Researcher: The target is the CXXX repeat peptide modification system protein from Clostridium senegalense, possibly one domain of it: MKVMGYIDTYEKNKILVIYEKMLALKELSYSVEDYVDNKEEKNSLIKSIKLDFSNEEINYEKNWNELIKKYNWKIDSSENLILNFNDNTVLIKE

The starting minibinder is: MKKEELKKKLKILLSVALEMRREIREEAENGNIIYLVGDEDIFKKFEKKIYKALKKVIKRLFNND

Modelled complex:
Amino acid sequence: MKVMGYIDTYEKNKILVIYEKMLALKELSYSVEDYVDNKEEKNSLIKSIKLDFSNEEINYEKNWNELIKKYNWKIDSSENLILNFNDNTVLIKE
Amino acid sequence: MKKEELKKKLKILLSVALEMRREIREEAENGNIIYLVGDEDIFKKFEKKIYKALKKVIKRLFNND
């Protein structure tokens, strides 16, 4: 991984809130698939979860793109960006 | 079940999952783990605990007759 830079705590917390919601929705979709027995209820819940996840995914990408622009990181996409929560380091997977 | 009732149950389940993720964040703040946002492999450590909690709440919300 390559270090791109550092962000402040406000910027970290904005990204973190979105990311944790995305993961909670993903975990919830697995559990709903496995443990909700009624097919109609299951399908309705999964549809809602997938919609919410897609909306948060857009927000996640948008917030990263704002940081890319602010700090002038020379990359084409937020796809491989990683934030170290412990020290506010921004990394990219190669 | 009505769509509004399902929506309320979904909010409850999401709240449980988010509360458990707060525990992961606390572990990182205490220096017990390295928390890499955007790296899905980190969640395998907490997967079983979160999955068990969600199973329990789903069974209560959907099977309480």
């Amino acid at each position: 991984m390559k270090v791109m830079g550092y962000i402040d705590t406000y910027e970290k917390n904005k990204i973190l809130v979105i990311y944790e919601k995305m993961l909670a929705l993903k975990e919830l979709s697995y559990s709903v698939e496995d443990y909700v027995d009624n097919k109609e209820e299951k399908n309705s819940l999964i549809k809602s979860i997938k919609l919410d996840f897609s909306n948060e995914e857009i927000n996640y990408e948008k917030n990263w793109n704002e940081l890319i622009k602010k700090y002038n990181w020379k990359i084409d996409s937020s796809e491989n960006l990683i934030l170290n929560f412990n020290d506010n380091t921004v990394l990219i997977k190669e | 079940m009505k769509k509004e009732e399902l929506k309320k149950k979904l909010k409850i389940l999401l709240s449980v999952a988010l509360e458990m993720r707060r525990e992961i964040r606390e572990e990182a703040e205490n220096g017990n783990i390295i928390y890499l946002v955007g790296d899905e492999d980190i969640f395998k450590k907490f997967e079983k605990k979160i999955y068990k909690a969600l199973k329990k709440v789903i069974k209560r919300l959907f099977n309480n007759d």

Where do they meet?

Modeller: Every structure and binding outcome here is computed, not measured. The binder's two helices cover a helical target surface including A24, L28, S31 and L45, while its connecting loop pairs with the target backbone at L83 and F85. Each variant is built on the reference, the best design so far.

Researcher: Binder G38 makes a backbone hydrogen bond to target Y19, and F62 touches target V36 and L45. Does G38→I + F62→Y make the binder stickier?

Modeller: No, it is predicted to be far less sticky. No reliable pose emerges, so contacts cannot explain why.

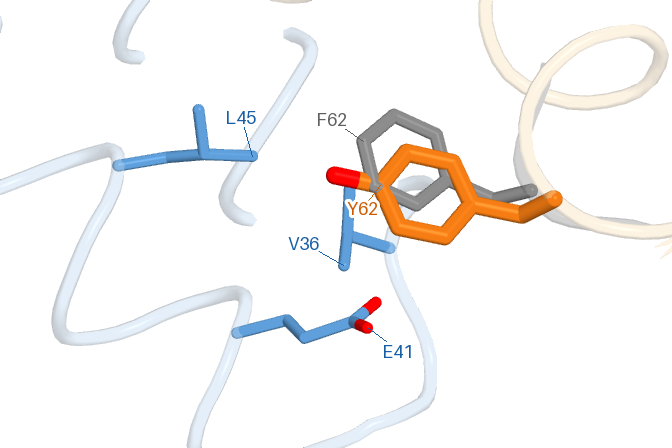
F62→Y, with the old side chain gray, the new one orange, and target V36, E41 and L45 blue. The close-ups each come from a single predicted structure, whose polar contacts are dashed; the description keeps to bonds found in a majority of the models.

Researcher: What is expected of L14→E + Y51→D? L14 touches target A24 and L25; Y51 hydrogen-bonds to target D34 and Y35.

Modeller: Probably unchanged binding. E14 still reaches target L25, and D51 hydrogen-bonds to target S31 and Y35, perhaps offsetting repulsion from target D34.

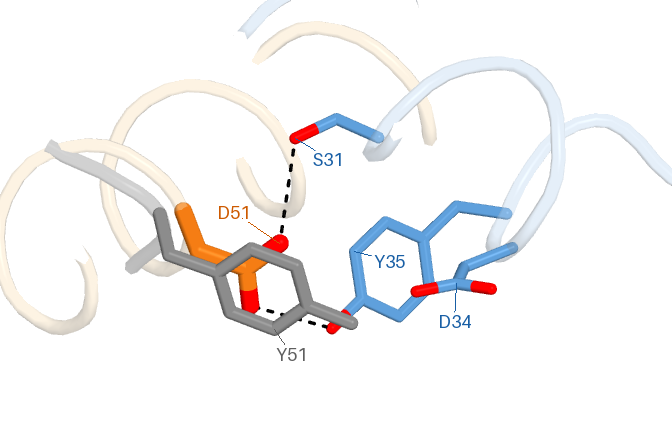
Y51→D beside target S31, D34 and Y35.

Researcher: I34 grazes target N84 and N86, and I50 rests on target E27. Is I34→T + I50→T a better binder than the reference?

Modeller: No, they are predicted to be on par. The threonines make the same contacts, suggesting neither position needs isoleucine.

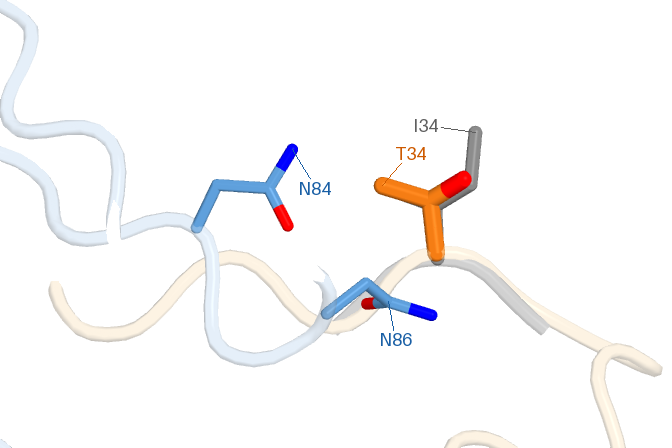
I34→T near target N84 and N86.

Researcher: Tell me whether E29→M + V37→A binds better or worse. E29 touches target F85; V37 touches target Y19 and L83.

Modeller: Neither; modelled binding is about equal. M29 stays on target F85. A37 meets target Y19 and F85 and preserves the backbone bond to L83, which may suffice.

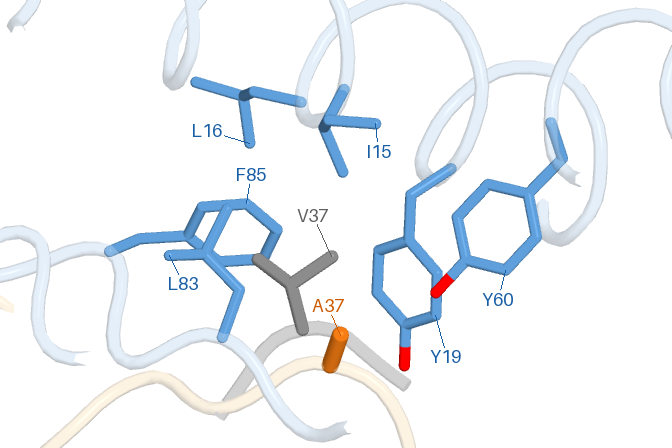
V37→A among target Y19, L83 and F85.

Researcher: Does L14→E + I58→L make it stickier? L14 lies on target A24 and L25, and I58 against target S31, V32, Y35 and V36.

Modeller: No, far less sticky in the prediction. L58 loses target V36, and binder E40 loses its salt bridge to target K26. Since E14 is tolerated alongside D51, I suspect the altered branching at 58.

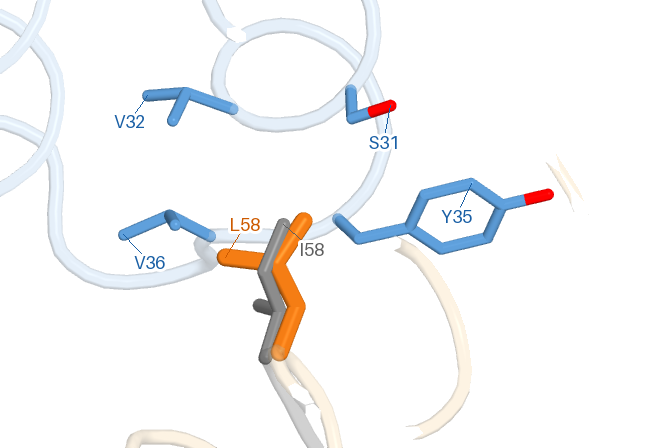
I58→L against target S31, V32, Y35 and V36.

Researcher: What is the expected outcome of I34→Q + I50→M, at the isoleucines skimming target N84 and N86 and touching target E27?

Modeller: Probably unchanged binding. Those contacts persist, although binder R21 loses its salt bridge to target E27. Both positions seem permissive.

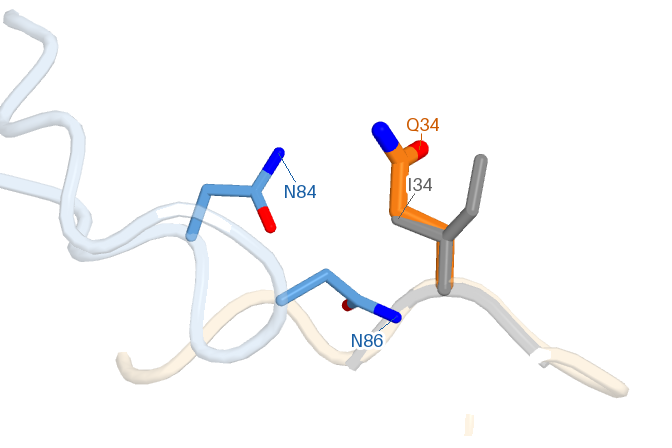
I34→Q near target N84 and N86.

Researcher: Is L14→R + I58→V a better binder? It replaces the leucine on target A24 and L25 and the isoleucine reaching target V32 and V36.

Modeller: No, it is predicted to be much poorer. R14 keeps target L25 and pairs with the binder's own D52. V58 loses target V32 and V36, possibly leaving that patch underfilled.

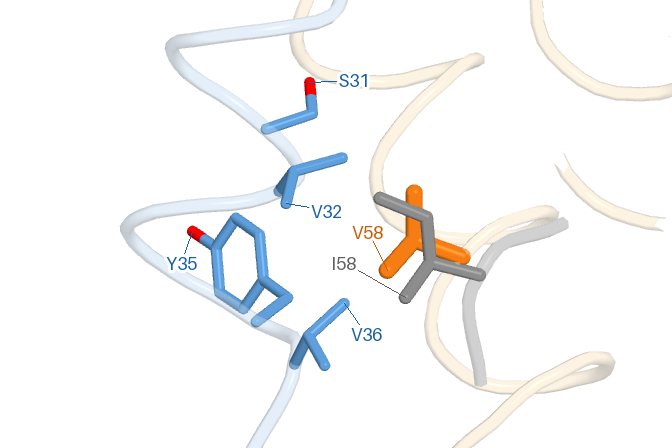
I58→V with target S31, V32, Y35 and V36.

Researcher: M1 touches target E41, and L54 sits on target E27, L28 and S31. Tell me how M1→F + L54→K compares.

Modeller: Predicted binding is far worse. F1 only brushes target S44. K54 forms a salt bridge with target E27, which probably cannot replace leucine's packing.

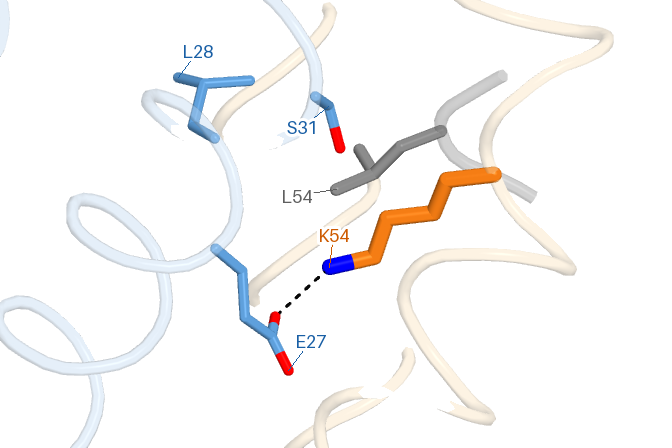
L54→K beside target E27, L28 and S31.

Researcher: Does L14→A + L54→Y make it stickier? These leucines cover target A24, L25, E27, L28 and S31.

Modeller: No, it is modelled as less sticky. Neither replacement holds a steady target contact, and contacts shift elsewhere, suggesting the helices settle differently.

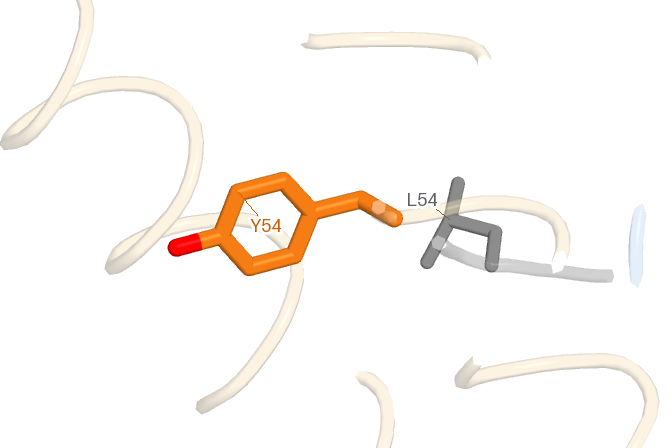
L54→Y, with the old binder laid onto the new pose and no target residue close enough to draw.

Researcher: What is expected of R25→Y + L54→G? R25 touches target L16 and F85 and salt-bridges target E20; L54 covers target E27, L28 and S31.

Modeller: Greatly diminished binding is expected. Y25 touches target E20 without the charge pairing, and G54 hardly reaches target S31. Either loss could matter.

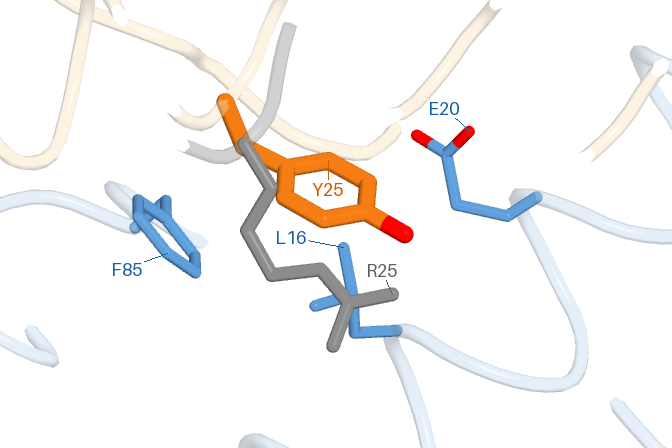
R25→Y with target L16, E20 and F85.

Researcher: V37 contacts target Y19 and L83, while N63 grazes target D37. Is V37→I + N63→Y a better binder?

Modeller: Yes, it is predicted to be better and becomes the reference. I37 keeps its backbone pairing and adds target L16 and F85. Y63 rests on target D37 and hydrogen-bonds to its backbone. Fuller packing at either position could be responsible.

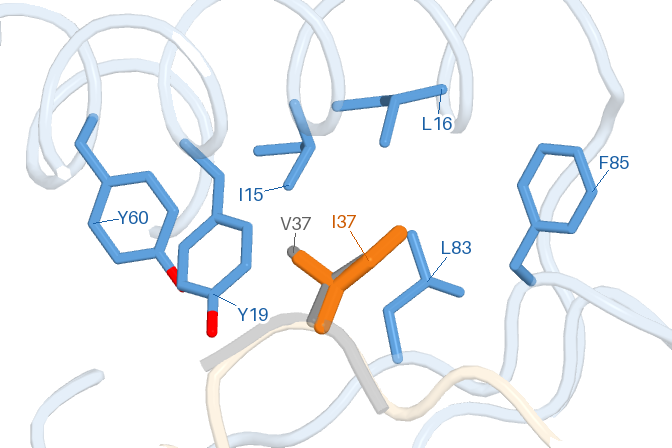
V37→I among target L16, Y19, L83 and F85.

Researcher: Tell me whether L14→Y + I37→F binds better or worse. L14 touches target A24 and L25; I37 touches target L16, Y19, L83 and F85.

Modeller: Far worse, by prediction. Y14 keeps leucine's contacts, but F37 trades packing on target L16, L83 and F85 for Y60 and I82. The ring may be too large for that pocket.

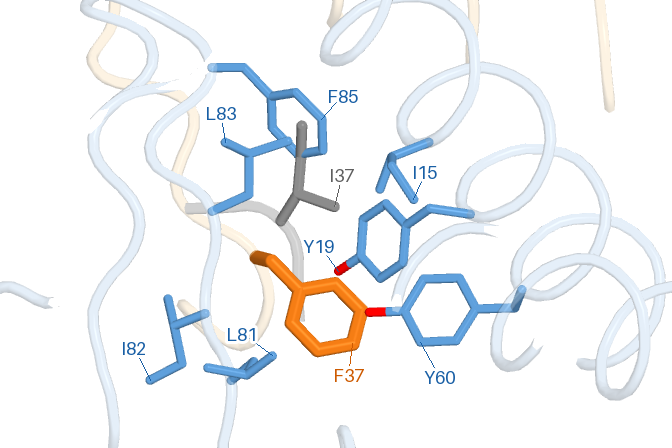
I37→F among target Y19, Y60, I82 and L83.

Researcher: A17 faces target A24, and L54 meets target E27, L28 and S31. Does A17→F + L54→I make it stickier?

Modeller: No, it is computed to be far less sticky. F17 spreads onto target E27 and L28 while I54 loses steady contact, so the ring may crowd out the second helix.

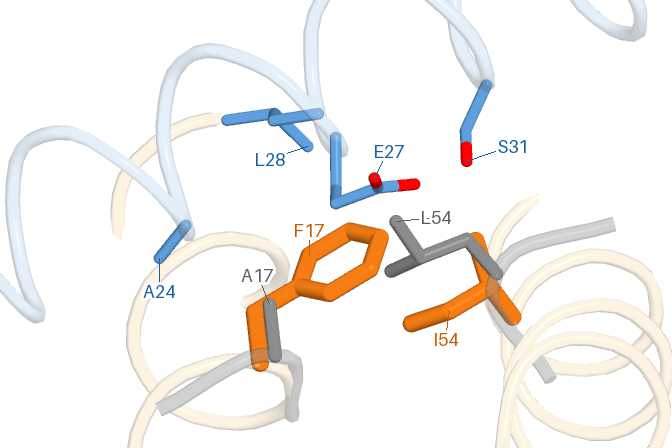
A17→F + L54→I with target A24, E27, L28 and S31.

Researcher: What is expected of R25→E + G38→P? R25 pairs with target E20, and G38's backbone bonds to target Y19.

Modeller: Sharply diminished predicted binding, with no trustworthy pose. Glutamate might repel target E20 and proline might distort the loop, but both are conjecture.

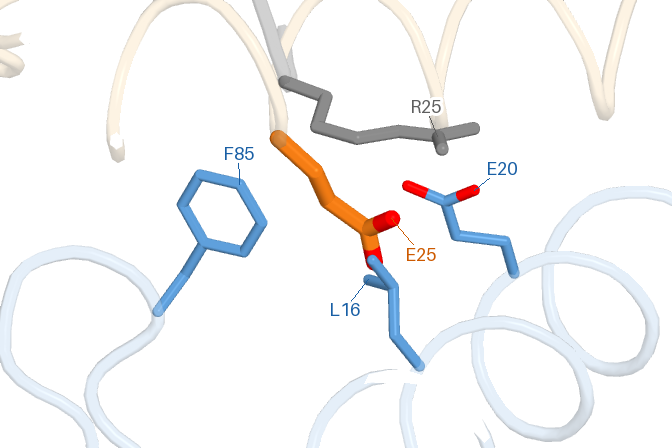
R25→E, with the variant laid onto the earlier design's pose, near target L16, E20 and F85.

Researcher: L6 touches target E41 and L45, and L14 target A24 and L25. Is L6→F + L14→G a better binder?

Modeller: No, much poorer in the prediction. F6 retains only target L45, and G14 has no steady contact. Glycine may also destabilize the first helix.

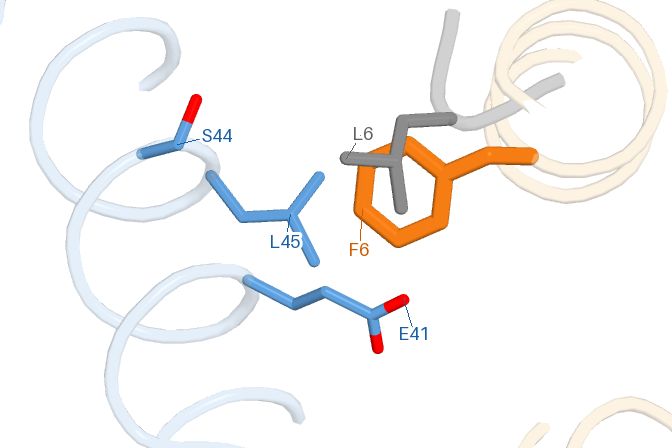
L6→F near target E41, S44 and L45.

Researcher: Tell me how M1→N + E40→D compares. M1 touches target E41, and E40 salt-bridges target K26.

Modeller: Modelled binding looks about equal. Both contacts disappear, so they seem dispensable.

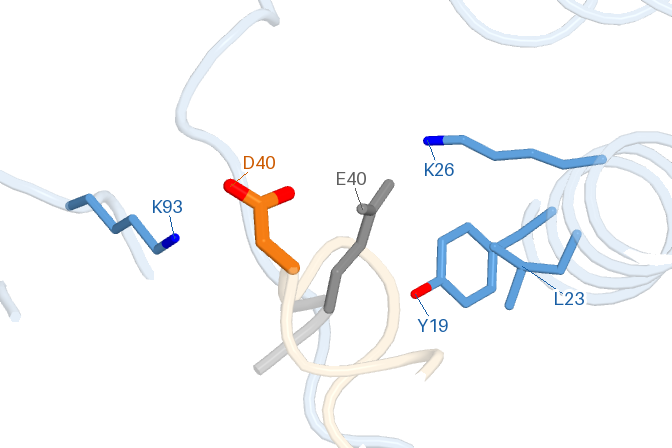
E40→D with target Y19, L23, K26 and K93.

Researcher: L13 rests on target L28, and E29 on target F85. Does L13→A + E29→S make it stickier?

Modeller: No, it is predicted to be about equally sticky. Both smaller residues merely skim their partners, but binder L14 now reaches target L28, perhaps compensating.

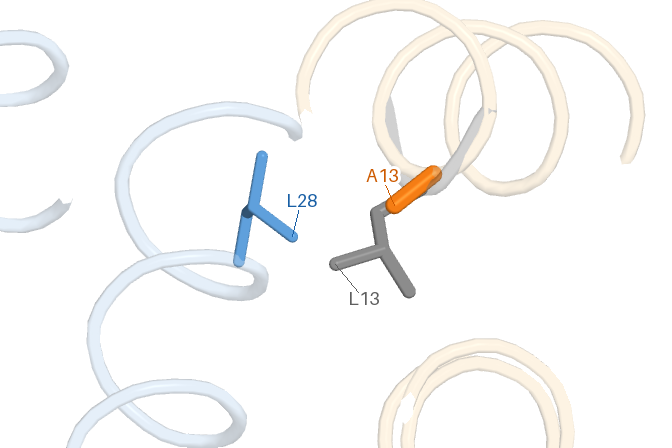
L13→A beside target L28.

Researcher: What is expected of R21→I + F43→A? R21 touches target E20 and L23, and F43 grazes target Y19.

Modeller: Improved binding is expected, making this the reference. I21 adds target A24, while A43 only brushes target Y19 and L23. A nonpolar residue may suit position 21, though removing the ring at 43 could also contribute. The gain comes despite lost hydrogen bonds from the loop backbone to target Y19 and N86.

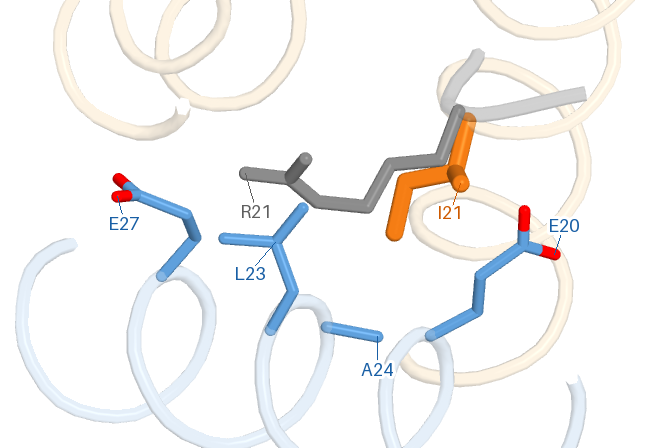
R21→I among target E20, L23, A24 and E27.

Researcher: Which design is best overall?

Modeller: The one carrying R21→I + V37→I + F43→A + N63→Y, predicted to bind far better than the start, with a confidently modelled interface: MKKEELKKKLKILLSVALEMIREIREEAENGNIIYLIGDEDIAKKFEKKIYKALKKVIKRLFYND

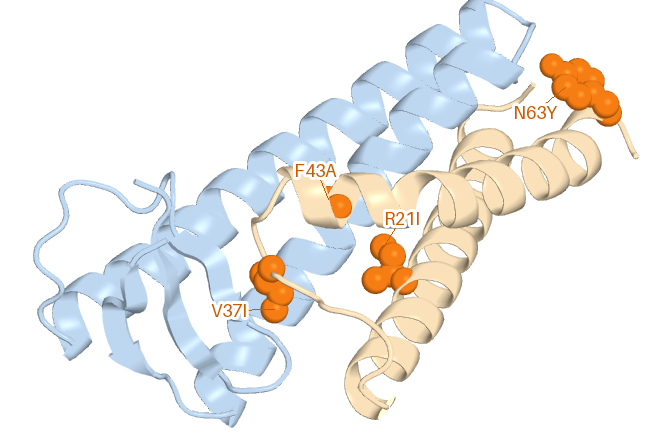
The final complex, with the target pale blue, the binder pale orange and side chains that differ from the start as orange spheres.

Researcher: What does this target want from a binder?

Modeller: The predictions favor closely fitted aliphatic side chains, although paired substitutions leave individual credit uncertain. On the binder's helices, that means I21 against target L23 and A24, L54 against target E27, L28 and S31, and I58 against target V32 and Y35. In the loop, they favor I37 among target L16, Y19, L83 and F85, with binder Y35 and I37 pairing with the target backbone. Polar support comes from binder R25 opposite target E20 and binder Y63 at target D37.

Binder positions 13, 29, 34 and 50 appear tolerant. The predictions argue against replacing binder R25, G38, L54 or I58, since every variant doing so fares worse, and more tentatively against phenylalanine at 17 or 37 and glycine at 14.